# Antibody design against a Weeksellaceae STAS-like domain-containing protein

Target: MIYNLMATLYIKDFSTTPGVRSRDEGPYSGEEFRNTILEPAIRESLKSGEKIKVVLDGTLGYATSFLEEVFGGIVRSFGYDNIKRLIEVVSIQRPYYIDDVNEYMNDAKNMGRAVR

Starting Fv, with heavy (HC) and light (LC) chains each numbered sequentially: VH: QVQLQQSDAELVKPGASVKISCKASGYIFTIYAMHWAKQKPEQGLEWIGYIQPAEGNTKYNEKFKGKATLTADKSSSTAYMQLNSLTSEDSAVYFCKRNPVLHWGQGTTLTVSS VL: DIQMTQSPASLSVSVGETVTITCRASENIDDQLAWYQQKQGKSPQLLVYAADFLADGVPSRFSGSGSGTQYSLKINSLQSEDFGSYYCQHVYSDTQTFGGGTRLEIK

The predicted pose of the binder on its target:
């Protein structure tokens, strides 16, 4: 049985034109989104059990490095099992992003560590 | 710091309506649903419903459909609960809480008295 | 809706004793259960989340356990500040319900 109630994060509310990997490469980076919005929400979800739905729709698209920083990054920070339990990614407009995100999460699994 | 500041206590007559506010700060208001709960004096807690501020969607405990109406104002980061057709059974402390378990408002006491 | 049956409704005990409060859900809630302490006139304060994880700042004499439909809160070596009311709540579905509460009083 899965969680029914979810926090909801729209990346378009961060930026409709998300940038690339690092803060020092430009604005609205994957690093900025991960550190200032997504990871704080994950830390609360570890305490509450509430899942987070991350919605990719409504932007002009994503750099590969943005998606890897965000989704690979949270796996490295919190561990694959925690992220699979807590995070649902939605991309209806561009379903191929789901495959990309899953690949980045799987690749990061071998380098991640358990998070308390 | 996450804070949920509720409006002051209300004393109202039967048949009236009241609107209780819950102003949120310390987080992005639209990420989390805002829930409401009722606690009668010396009794347990009842879940009333929630509103998700991003899209305005709501869900209610069947007991409170028609009694409570939940709204939210994104520009002021404030959630509201309106209670209609008040009777003495509506006298209680009402809490807002951010979904689902971590953050509670201080409570708003409603007294319905003739 | 999922019903939460909490017991006992009240309990009169002395400082230093060990207390166990139980909650039964009418269906599997997959550990999506919280425990709260409420002092008179105050909002509830989170003690335990996800059935068995202590919230920040909660003394280790508190512990949660259980799975499926059966859950418990245990207070070892009760302190004077532990008296008050205790509630469980499921957060498994959109319609989140509370247990009926347990009033813990000093004997």
């Amino acid at each position: 049985m899965i969680y029914n109630l979810m926090a909801t994060l729209y990346i378009k509310d961060f930026s409709t034109t998300p940038g690339v990997r690092s803060r020092d490469e430009g604005p609205y980076s994957g690093e900025e989104f991960r550190n200032t919005i997504l990871e704080p929400a994950i830390r609360e979800s570890l305490k509450s059990g509430e899942k987070i739905k991350v919605v990719l729709d409504g932007t002009l698209g994503y750099a590969t490095s943005f998606l890897e920083e965000v989704f690979g990054g949270i796996v490295r920070s919190f561990g694959y099992d925690n992220i699979k339990r807590l995070i649902e990614v939605v991309s209806i407009q561009r379903p191929y992003y789901i495959d990309d995100v899953n690949e980045y999460m799987n690749d990061a699994k071998n380098m991640g560590r358990a998070v308390r | 710091q996450v804070q949920l500041q509720q409006s002051d206590a209300e004393l109202v007559k039967p048949g009236a309506s009241v609107k209780i506010s819950c102003k949120a700060s310390g987080y992005i208001f639209t990420i989390y649903a805002m829930h409401w709960a009722k606690q009668k004096p010396e009794q347990g807690l009842e879940w009333i419903g929630y509103i998700q501020p991003a899209e305005g969607n709501t869900k209610y405990n069947e007991k409170f459909k028609g009694k409570a109406t939940l709204t939210a104002d994104k520009s002021s980061s404030t959630a509201y609960m309106q209670l209609n057709s008040l009777t003495s059974e509506d006298s209680a402390v009402y809490f807002c809480k951010r979904n689902p378990v971590l953050h509670w408002g201080q409570g708003t006491t409603l007294t319905v008295s003739s | 809706d999922i019903q939460m049956t909490q017991s006992p409704a009240s309990l009169s005990v002395s400082v230093g004793e060990t207390v166990t409060i139980t909650c039964r859900a009418s269906e599997n809630i997959d550990d999506q259960l919280a425990w709260y302490q409420q002092k008179q006139g105050k909002s509830p304060q989170l003690l335990v989340y996800a059935a068995d994880f202590l919230a920040d700042g909660v003394p280790s004499r508190f512990s949660g356990s259980g799975s499926g439909t059966q859950y418990s809160l245990k207070i070892n070596s009760l302190q004077s500040e532990d008296f008050g009311s205790y509630y469980c709540q499921h957060v498994y579905s959109d319609t989140q319900t509370f247990g009926g509460g347990t009033r813990l009083e000093i004997k």

All structures and binding outcomes here are computed predictions, not assay results.

## Design 1

Problem: Does LC Gln32Met gain or lose predicted affinity relative to the starting design?

Solution: It loses predicted affinity. In CDR-L1, Gln32 rests against target Tyr3, whereas the methionine variant cannot be placed reliably. The polar amide may suit this spot better.

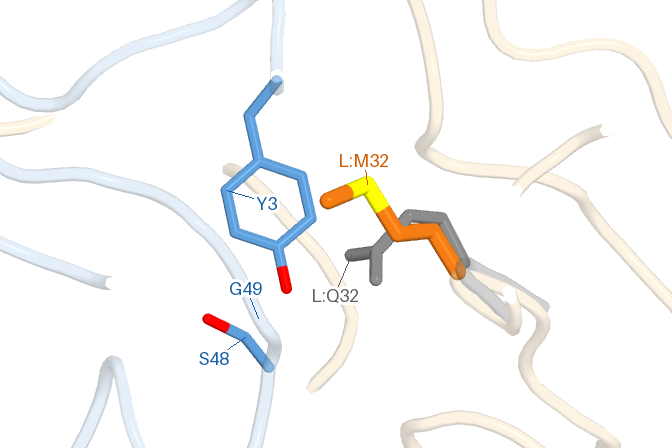
LC Gln32Met overlaid on the earlier pose near target Tyr3, with the old side chain gray, the new orange and target residues blue. Throughout, dashed lines are the polar contacts of just the one model drawn; the description keeps to bonds found in a majority of the models.

## Design 2

Problem: Is LC Tyr92Asp/Gln96Val predicted to bind better than the current lead?

Solution: No, it is a poorer predicted binder. In CDR-L3, Tyr92 grazes target Ile2 and Asn4, and Gln96 grazes target Leu5. The variant has no dependable pose, and neither substitution can be singled out.

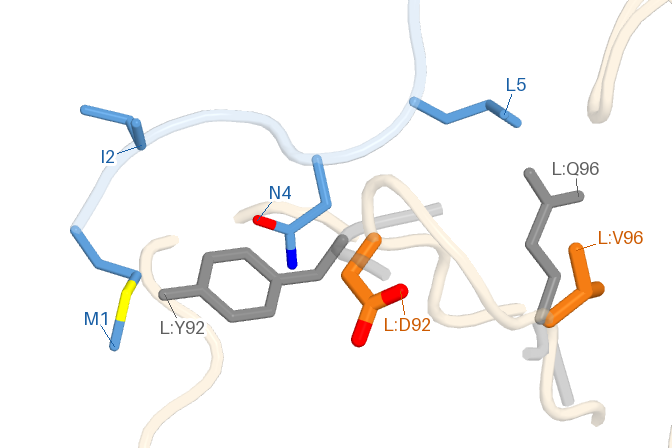
LC Tyr92Asp/Gln96Val overlaid on the earlier pose near target Ile2, Asn4 and Leu5.

## Design 3

Problem: With HC Tyr32Arg/Gln52Asn, is modelled binding tightened or loosened?

Solution: Loosened, by the look of it. In CDR-H1, Tyr32 lies against target Ala7 and Glu50. Arginine keeps the Ala7 contact, forms salt bridges with target Glu44 and Glu50, and hydrogen-bonds to target Ser45 and the Ala41 backbone. CDR-H2 position 52 remains marginal. HC Asn99 and Pro100 lose packing, which, with the cost of burying charge, may outweigh the new bonds.

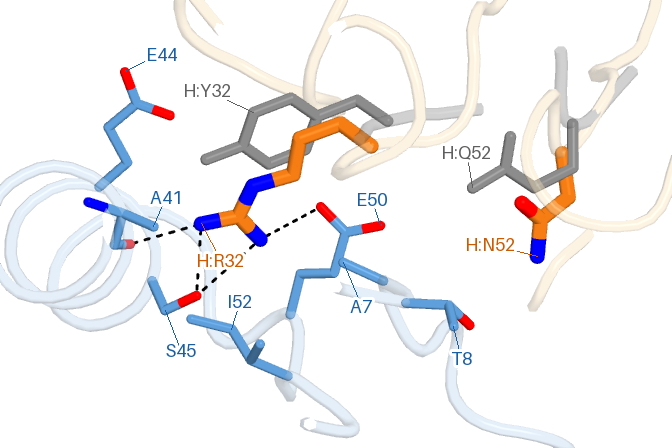
HC Tyr32Arg/Gln52Asn with target Ala7, Thr8, Glu44 and Glu50.

## Design 4

Problem: Predict which way HC Tyr32His/LC Tyr92Leu shifts affinity.

Solution: Downward; predicted affinity drops. Both tyrosines give way to smaller residues, and no trustworthy pose emerges. Disturbed HC Tyr32 packing on target Ala7 and Glu50 could be responsible, but so could the LC substitution.

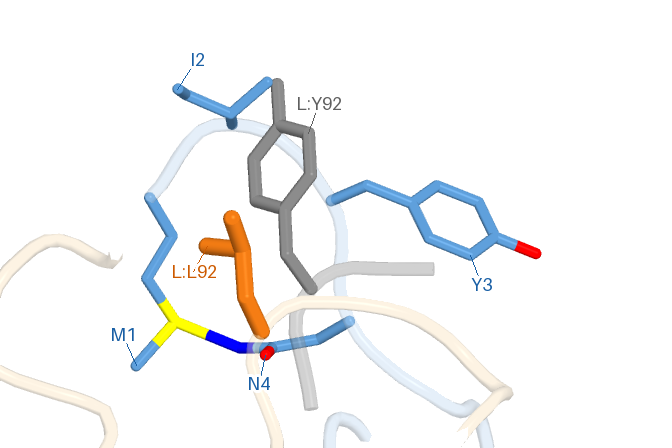
LC Tyr92Leu near target Ile2, Tyr3 and Asn4.

## Design 5

Problem: Is HC Ala33Tyr expected to at least match the current lead?

Solution: Yes, it surpasses it in predicted affinity and becomes the current lead. Ala33 in CDR-H1 makes no lasting contact. Tyrosine covers target Leu5, Ala7 and Thr8, hydrogen-bonds to Thr8, and pairs backbones with target Met6. The large ring probably fills unused space. Meanwhile, HC Glu55 trades a hydrogen bond to target Tyr10 for a salt bridge with target Lys12, though near the like-charged Asp13.

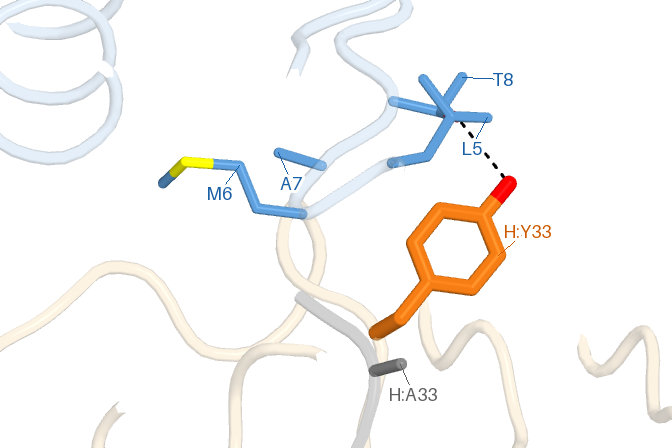
HC Ala33Tyr with target Leu5, Met6, Ala7 and Thr8.

## Design 6

Problem: Does HC Tyr32Arg/LC Asp94Lys gain or lose predicted affinity?

Solution: It loses a great deal of predicted affinity. HC Arg32 again pairs with target Glu44 and Glu50 but gives up tyrosine's packing on target Met6. LC Lys94 in CDR-L3 only brushes target Leu5. The pose shifts, and HC Tyr33 loses its hydrogen bonds to target Met6 and Thr8, a plausible cause of the drop.

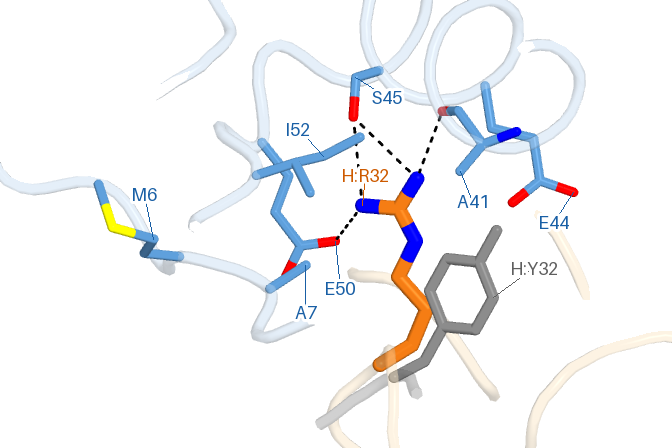
HC Tyr32Arg with target Met6, Ala7, Glu44 and Glu50.

## Design 7

Problem: Is LC Asp30Ile a better predicted binder than the current lead?

Solution: No, it is predicted to be far poorer, with no convincing pose. Asp30 in CDR-L1 has no steady hold on the target, so contacts do not explain this.

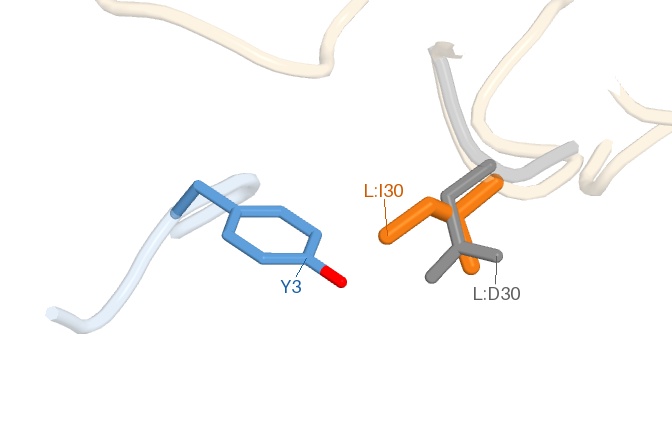
LC Asp30Ile overlaid on the earlier pose near target Tyr3.

## Design 8

Problem: With LC Tyr49Ile, is modelled binding tightened or loosened?

Solution: Greatly loosened, it appears. This framework tyrosine hydrogen-bonds to the backbone of target Leu46 and lies across Lys47, Ser48 and Gly49. Isoleucine offers neither a flat ring nor a hydroxyl, which may be why its pose is uncertain.

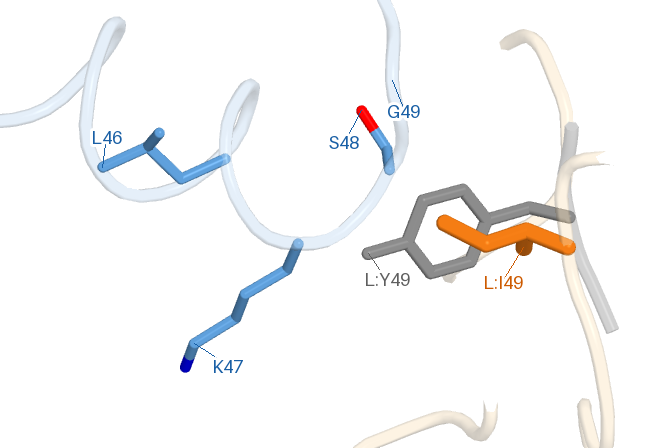
LC Tyr49Ile with target Leu46, Lys47, Ser48 and Gly49.

## Design 9

Problem: Predict which way HC Gln52Glu/Pro100Thr shifts affinity.

Solution: Upward; predicted affinity rises, making this the current lead. Glu52 keeps glutamine's hydrogen bond to target Tyr10 but not its packing. In CDR-H3, Thr100 keeps proline's contact with target Met6 but not with Glu50. The contacts leave the gain unexplained, and neither substitution can take sole credit.

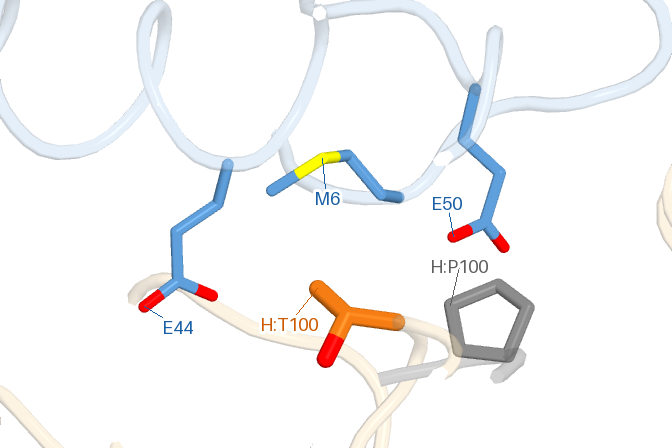
HC Pro100Thr near target Met6 and Glu50, with the old binder overlaid on the new pose.

## Design 10

Problem: Is LC Ser93Lys expected to at least match the current lead?

Solution: Yes, it exceeds it in predicted affinity and is carried forward. Ser93 in CDR-L3 only skims target Tyr3. Lysine lays its long side chain against that residue and forms a backbone hydrogen bond with target Asn4. HC Tyr33, Thr100 and Leu102 also gain packing, so the benefit may be partly indirect.

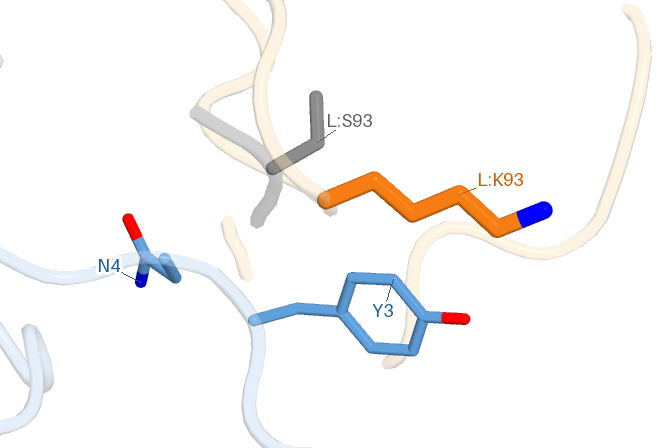
LC Ser93Lys with target Tyr3 and Asn4.

## Design 11

Problem: Does HC Asn99Trp gain or lose predicted affinity?

Solution: Predicted affinity falls sharply. Asn99 in CDR-H3 sits against target Met6, and the tryptophan variant finds no reliable placement. The bulky indole probably does not fit.

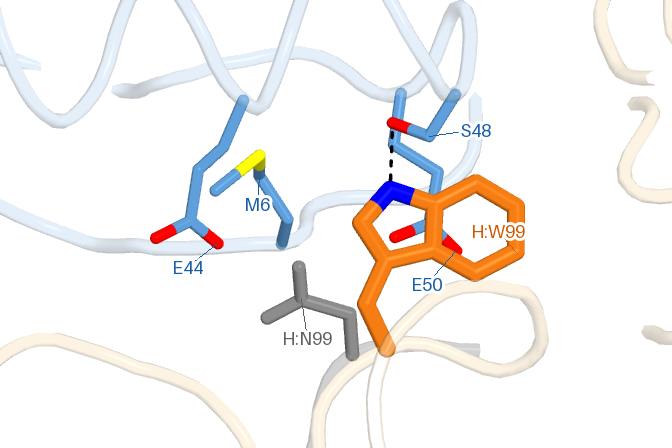
HC Asn99Trp near target Met6, Glu44 and Glu50.

## Design 12

Problem: Is HC Tyr33Val predicted to bind better than the current lead?

Solution: No, it is a much poorer predicted binder. Valine retains packing on target Leu5, Met6 and Ala7 and the backbone bond to Met6, but loses the hydrogen bond to Thr8. HC Glu52 picks up a bond to target Thr8, yet this seemingly cannot replace tyrosine's size and hydroxyl.

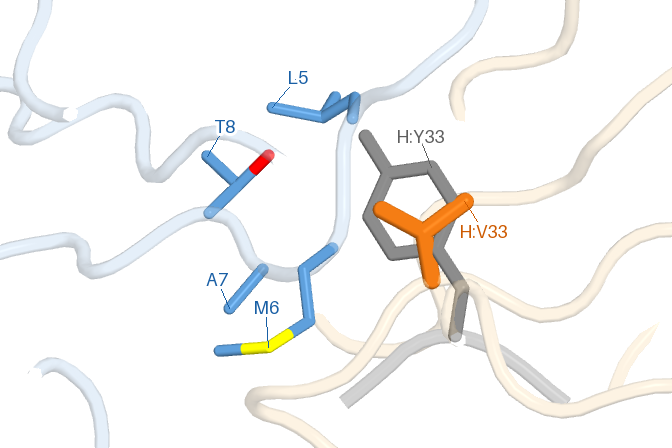
HC Tyr33Val with target Leu5, Met6, Ala7 and Thr8.

## Design 13

Problem: With HC Asn99Gly, is modelled binding tightened or loosened?

Solution: Greatly tightened, by the look of it, and this becomes the current lead. Glycine gives up asparagine's packing on target Met6, only grazing Met6 and Glu50. However, HC Thr100 gains a hydrogen bond to target Asn4, while HC Val101 now packs against target Glu50 and LC Tyr49 against target Gly49. Although some other packing disappears, removing the side chain likely lets the loop settle better.

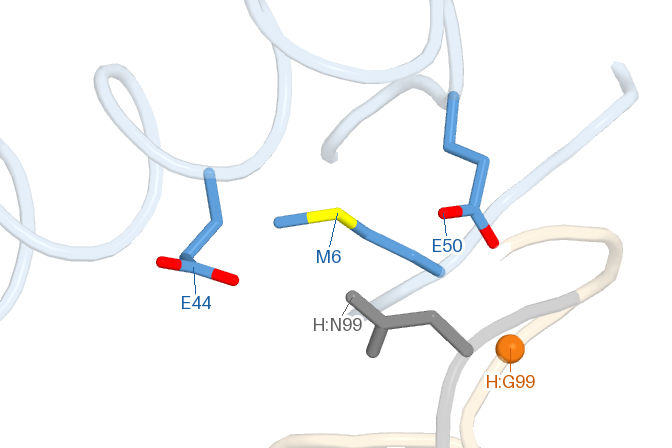
HC Asn99Gly with target Met6, Glu44 and Glu50.

## Design 14

Problem: Predict which way LC Lys93Ser shifts affinity.

Solution: Neither way; predicted affinity is about unchanged, and the current lead keeps lysine. Both residues now only skim target Tyr3, suggesting that lysine's earlier advantage depended on its surroundings.

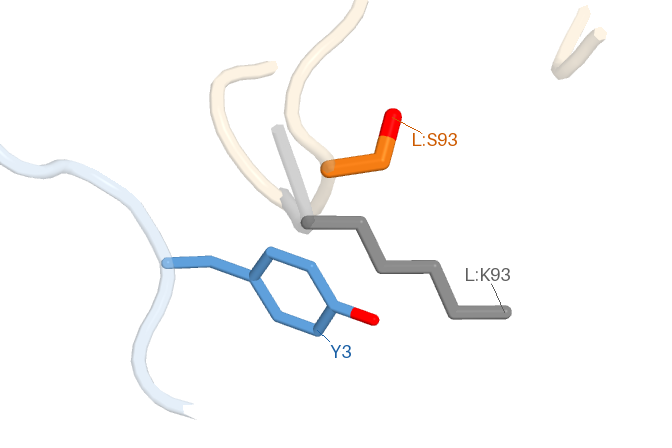
LC Lys93Ser beside target Tyr3.

## Design 15

Problem: Is HC Thr100Leu expected to at least match the current lead?

Solution: Yes, it roughly matches it in predicted affinity, though threonine stays. Threonine's side-chain hydrogen bonds to target Asn4 and Glu50 give way to leucine packing on Asn4, Leu5 and Glu50. The backbone bond to Glu50 survives, and the trade appears even.

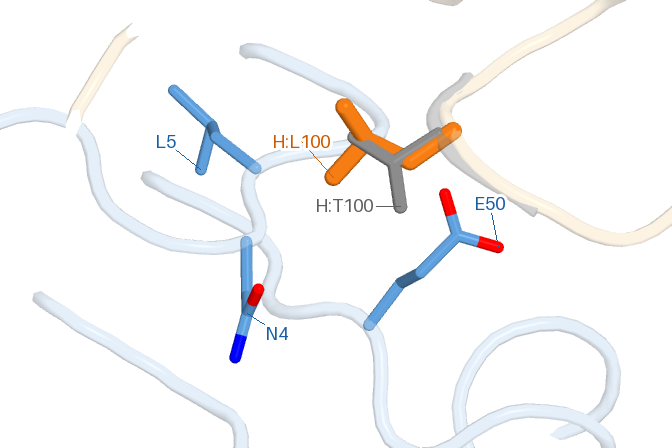
HC Thr100Leu with target Asn4, Leu5 and Glu50.

## Design 16

Problem: Does HC Tyr33Arg/Val101Ile gain or lose predicted affinity?

Solution: It suffers a large predicted loss. Arg33 holds on to target Leu5 and the Met6 backbone, but loses packing on Met6, Ala7 and Thr8 and the Thr8 hydrogen bond. In CDR-H3, Ile101 touches target Ser48 instead of Glu50. HC Glu52 also releases target Tyr10. Losing the ring is a likely cause, given design 12, but isoleucine may contribute.

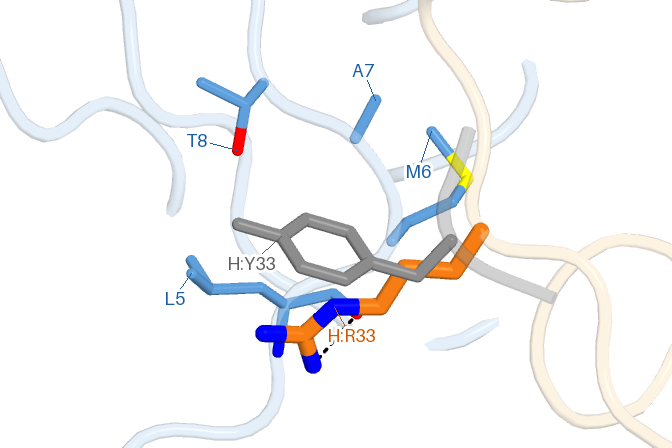
HC Tyr33Arg with target Leu5, Met6, Ala7 and Thr8.

## Design 17

Problem: Is HC Gly99Glu/Val101Pro a better predicted binder than the current lead?

Solution: No, it is predicted to be far weaker, and its pose is unresolved. Gly99 and Val101 both lie by target Glu50. Glutamate could add crowding and charge repulsion there, while proline could distort the loop; their effects cannot be separated.

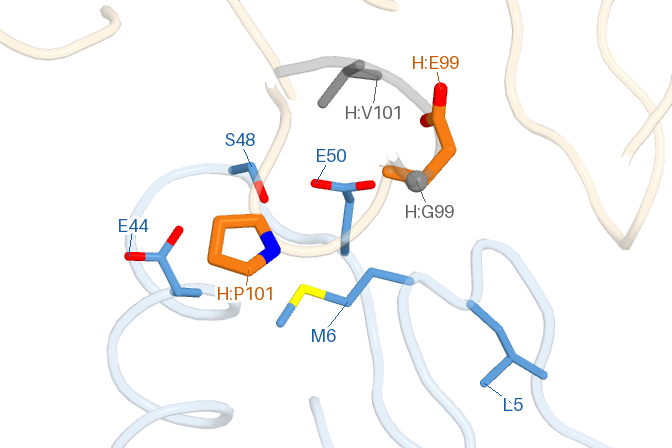
HC Gly99Glu/Val101Pro overlaid on the earlier pose near target Met6, Glu44 and Glu50.

## Design 18

Problem: With LC Tyr49Ser, is modelled binding tightened or loosened?

Solution: Much loosened, it seems. Serine hydrogen-bonds to the backbone of target Ser48 instead of Leu46, and the ring's packing across Lys47 to Gly49 vanishes. LC Phe53 and Asp56 gain contact with target Lys47, apparently without compensating. As with isoleucine, the missing ring probably matters.

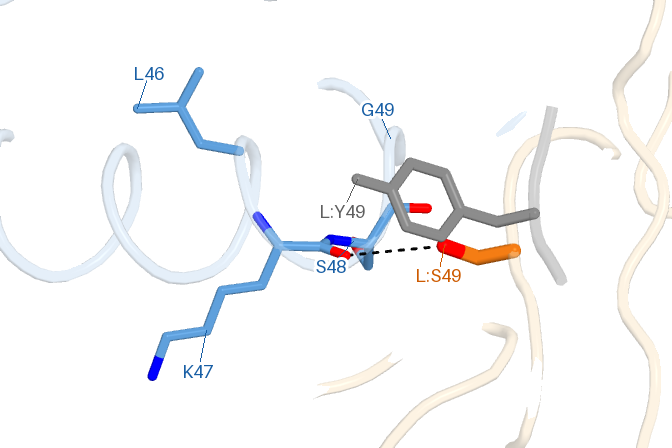
LC Tyr49Ser with target Leu46, Lys47, Ser48 and Gly49.

## What the target wants

Design 13 is the best overall, with a confidently modelled interface and far stronger predicted binding than the start. It carries HC Ala33Tyr/Gln52Glu/Asn99Gly/Pro100Thr and LC Ser93Lys.

Final sequence: VH: QVQLQQSDAELVKPGASVKISCKASGYIFTIYYMHWAKQKPEQGLEWIGYIEPAEGNTKYNEKFKGKATLTADKSSSTAYMQLNSLTSEDSAVYFCKRGTVLHWGQGTTLTVSS VL: DIQMTQSPASLSVSVGETVTITCRASENIDDQLAWYQQKQGKSPQLLVYAADFLADGVPSRFSGSGSGTQYSLKINSLQSEDFGSYYCQHVYKDTQTFGGGTRLEIK

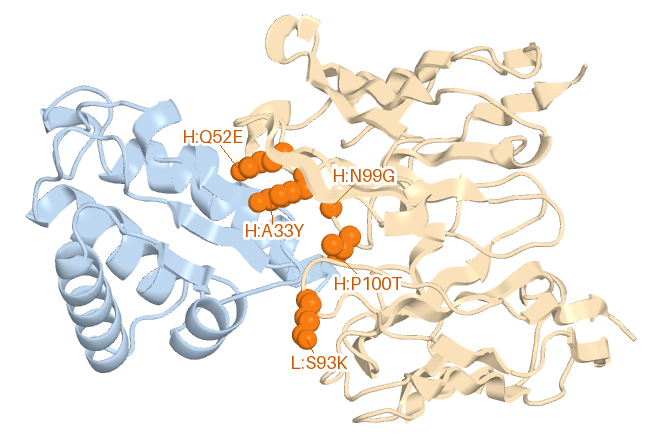
The final complex, with the target pale blue, the binder pale orange and side chains that differ from the start as orange spheres.

The predictions favor two tyrosines that combine broad packing with hydrogen bonding: HC Tyr33 along target Leu5 to Thr8, and LC Tyr49 across target Leu46 to Gly49. They also favor glycine at HC 99, beside target Met6 and Glu50. HC 100 accepts threonine or leucine, and LC 93 ultimately accepts lysine or serine.

In the final model, HC Ile31 and Tyr32 add contacts along target Met6 to Leu9, HC Glu52 bonds to target Tyr10, and HC Glu55 and Arg98 pair with target Lys12 and Glu44, respectively. These contacts are not tested individually.

The predictions argue against replacing either key tyrosine, adding bulk at HC 99, or using the hydrophobic replacements tried at LC 30 and 32. Every design replacing HC Tyr32 also fares worse, even with extra salt bridges, although each carries a second substitution.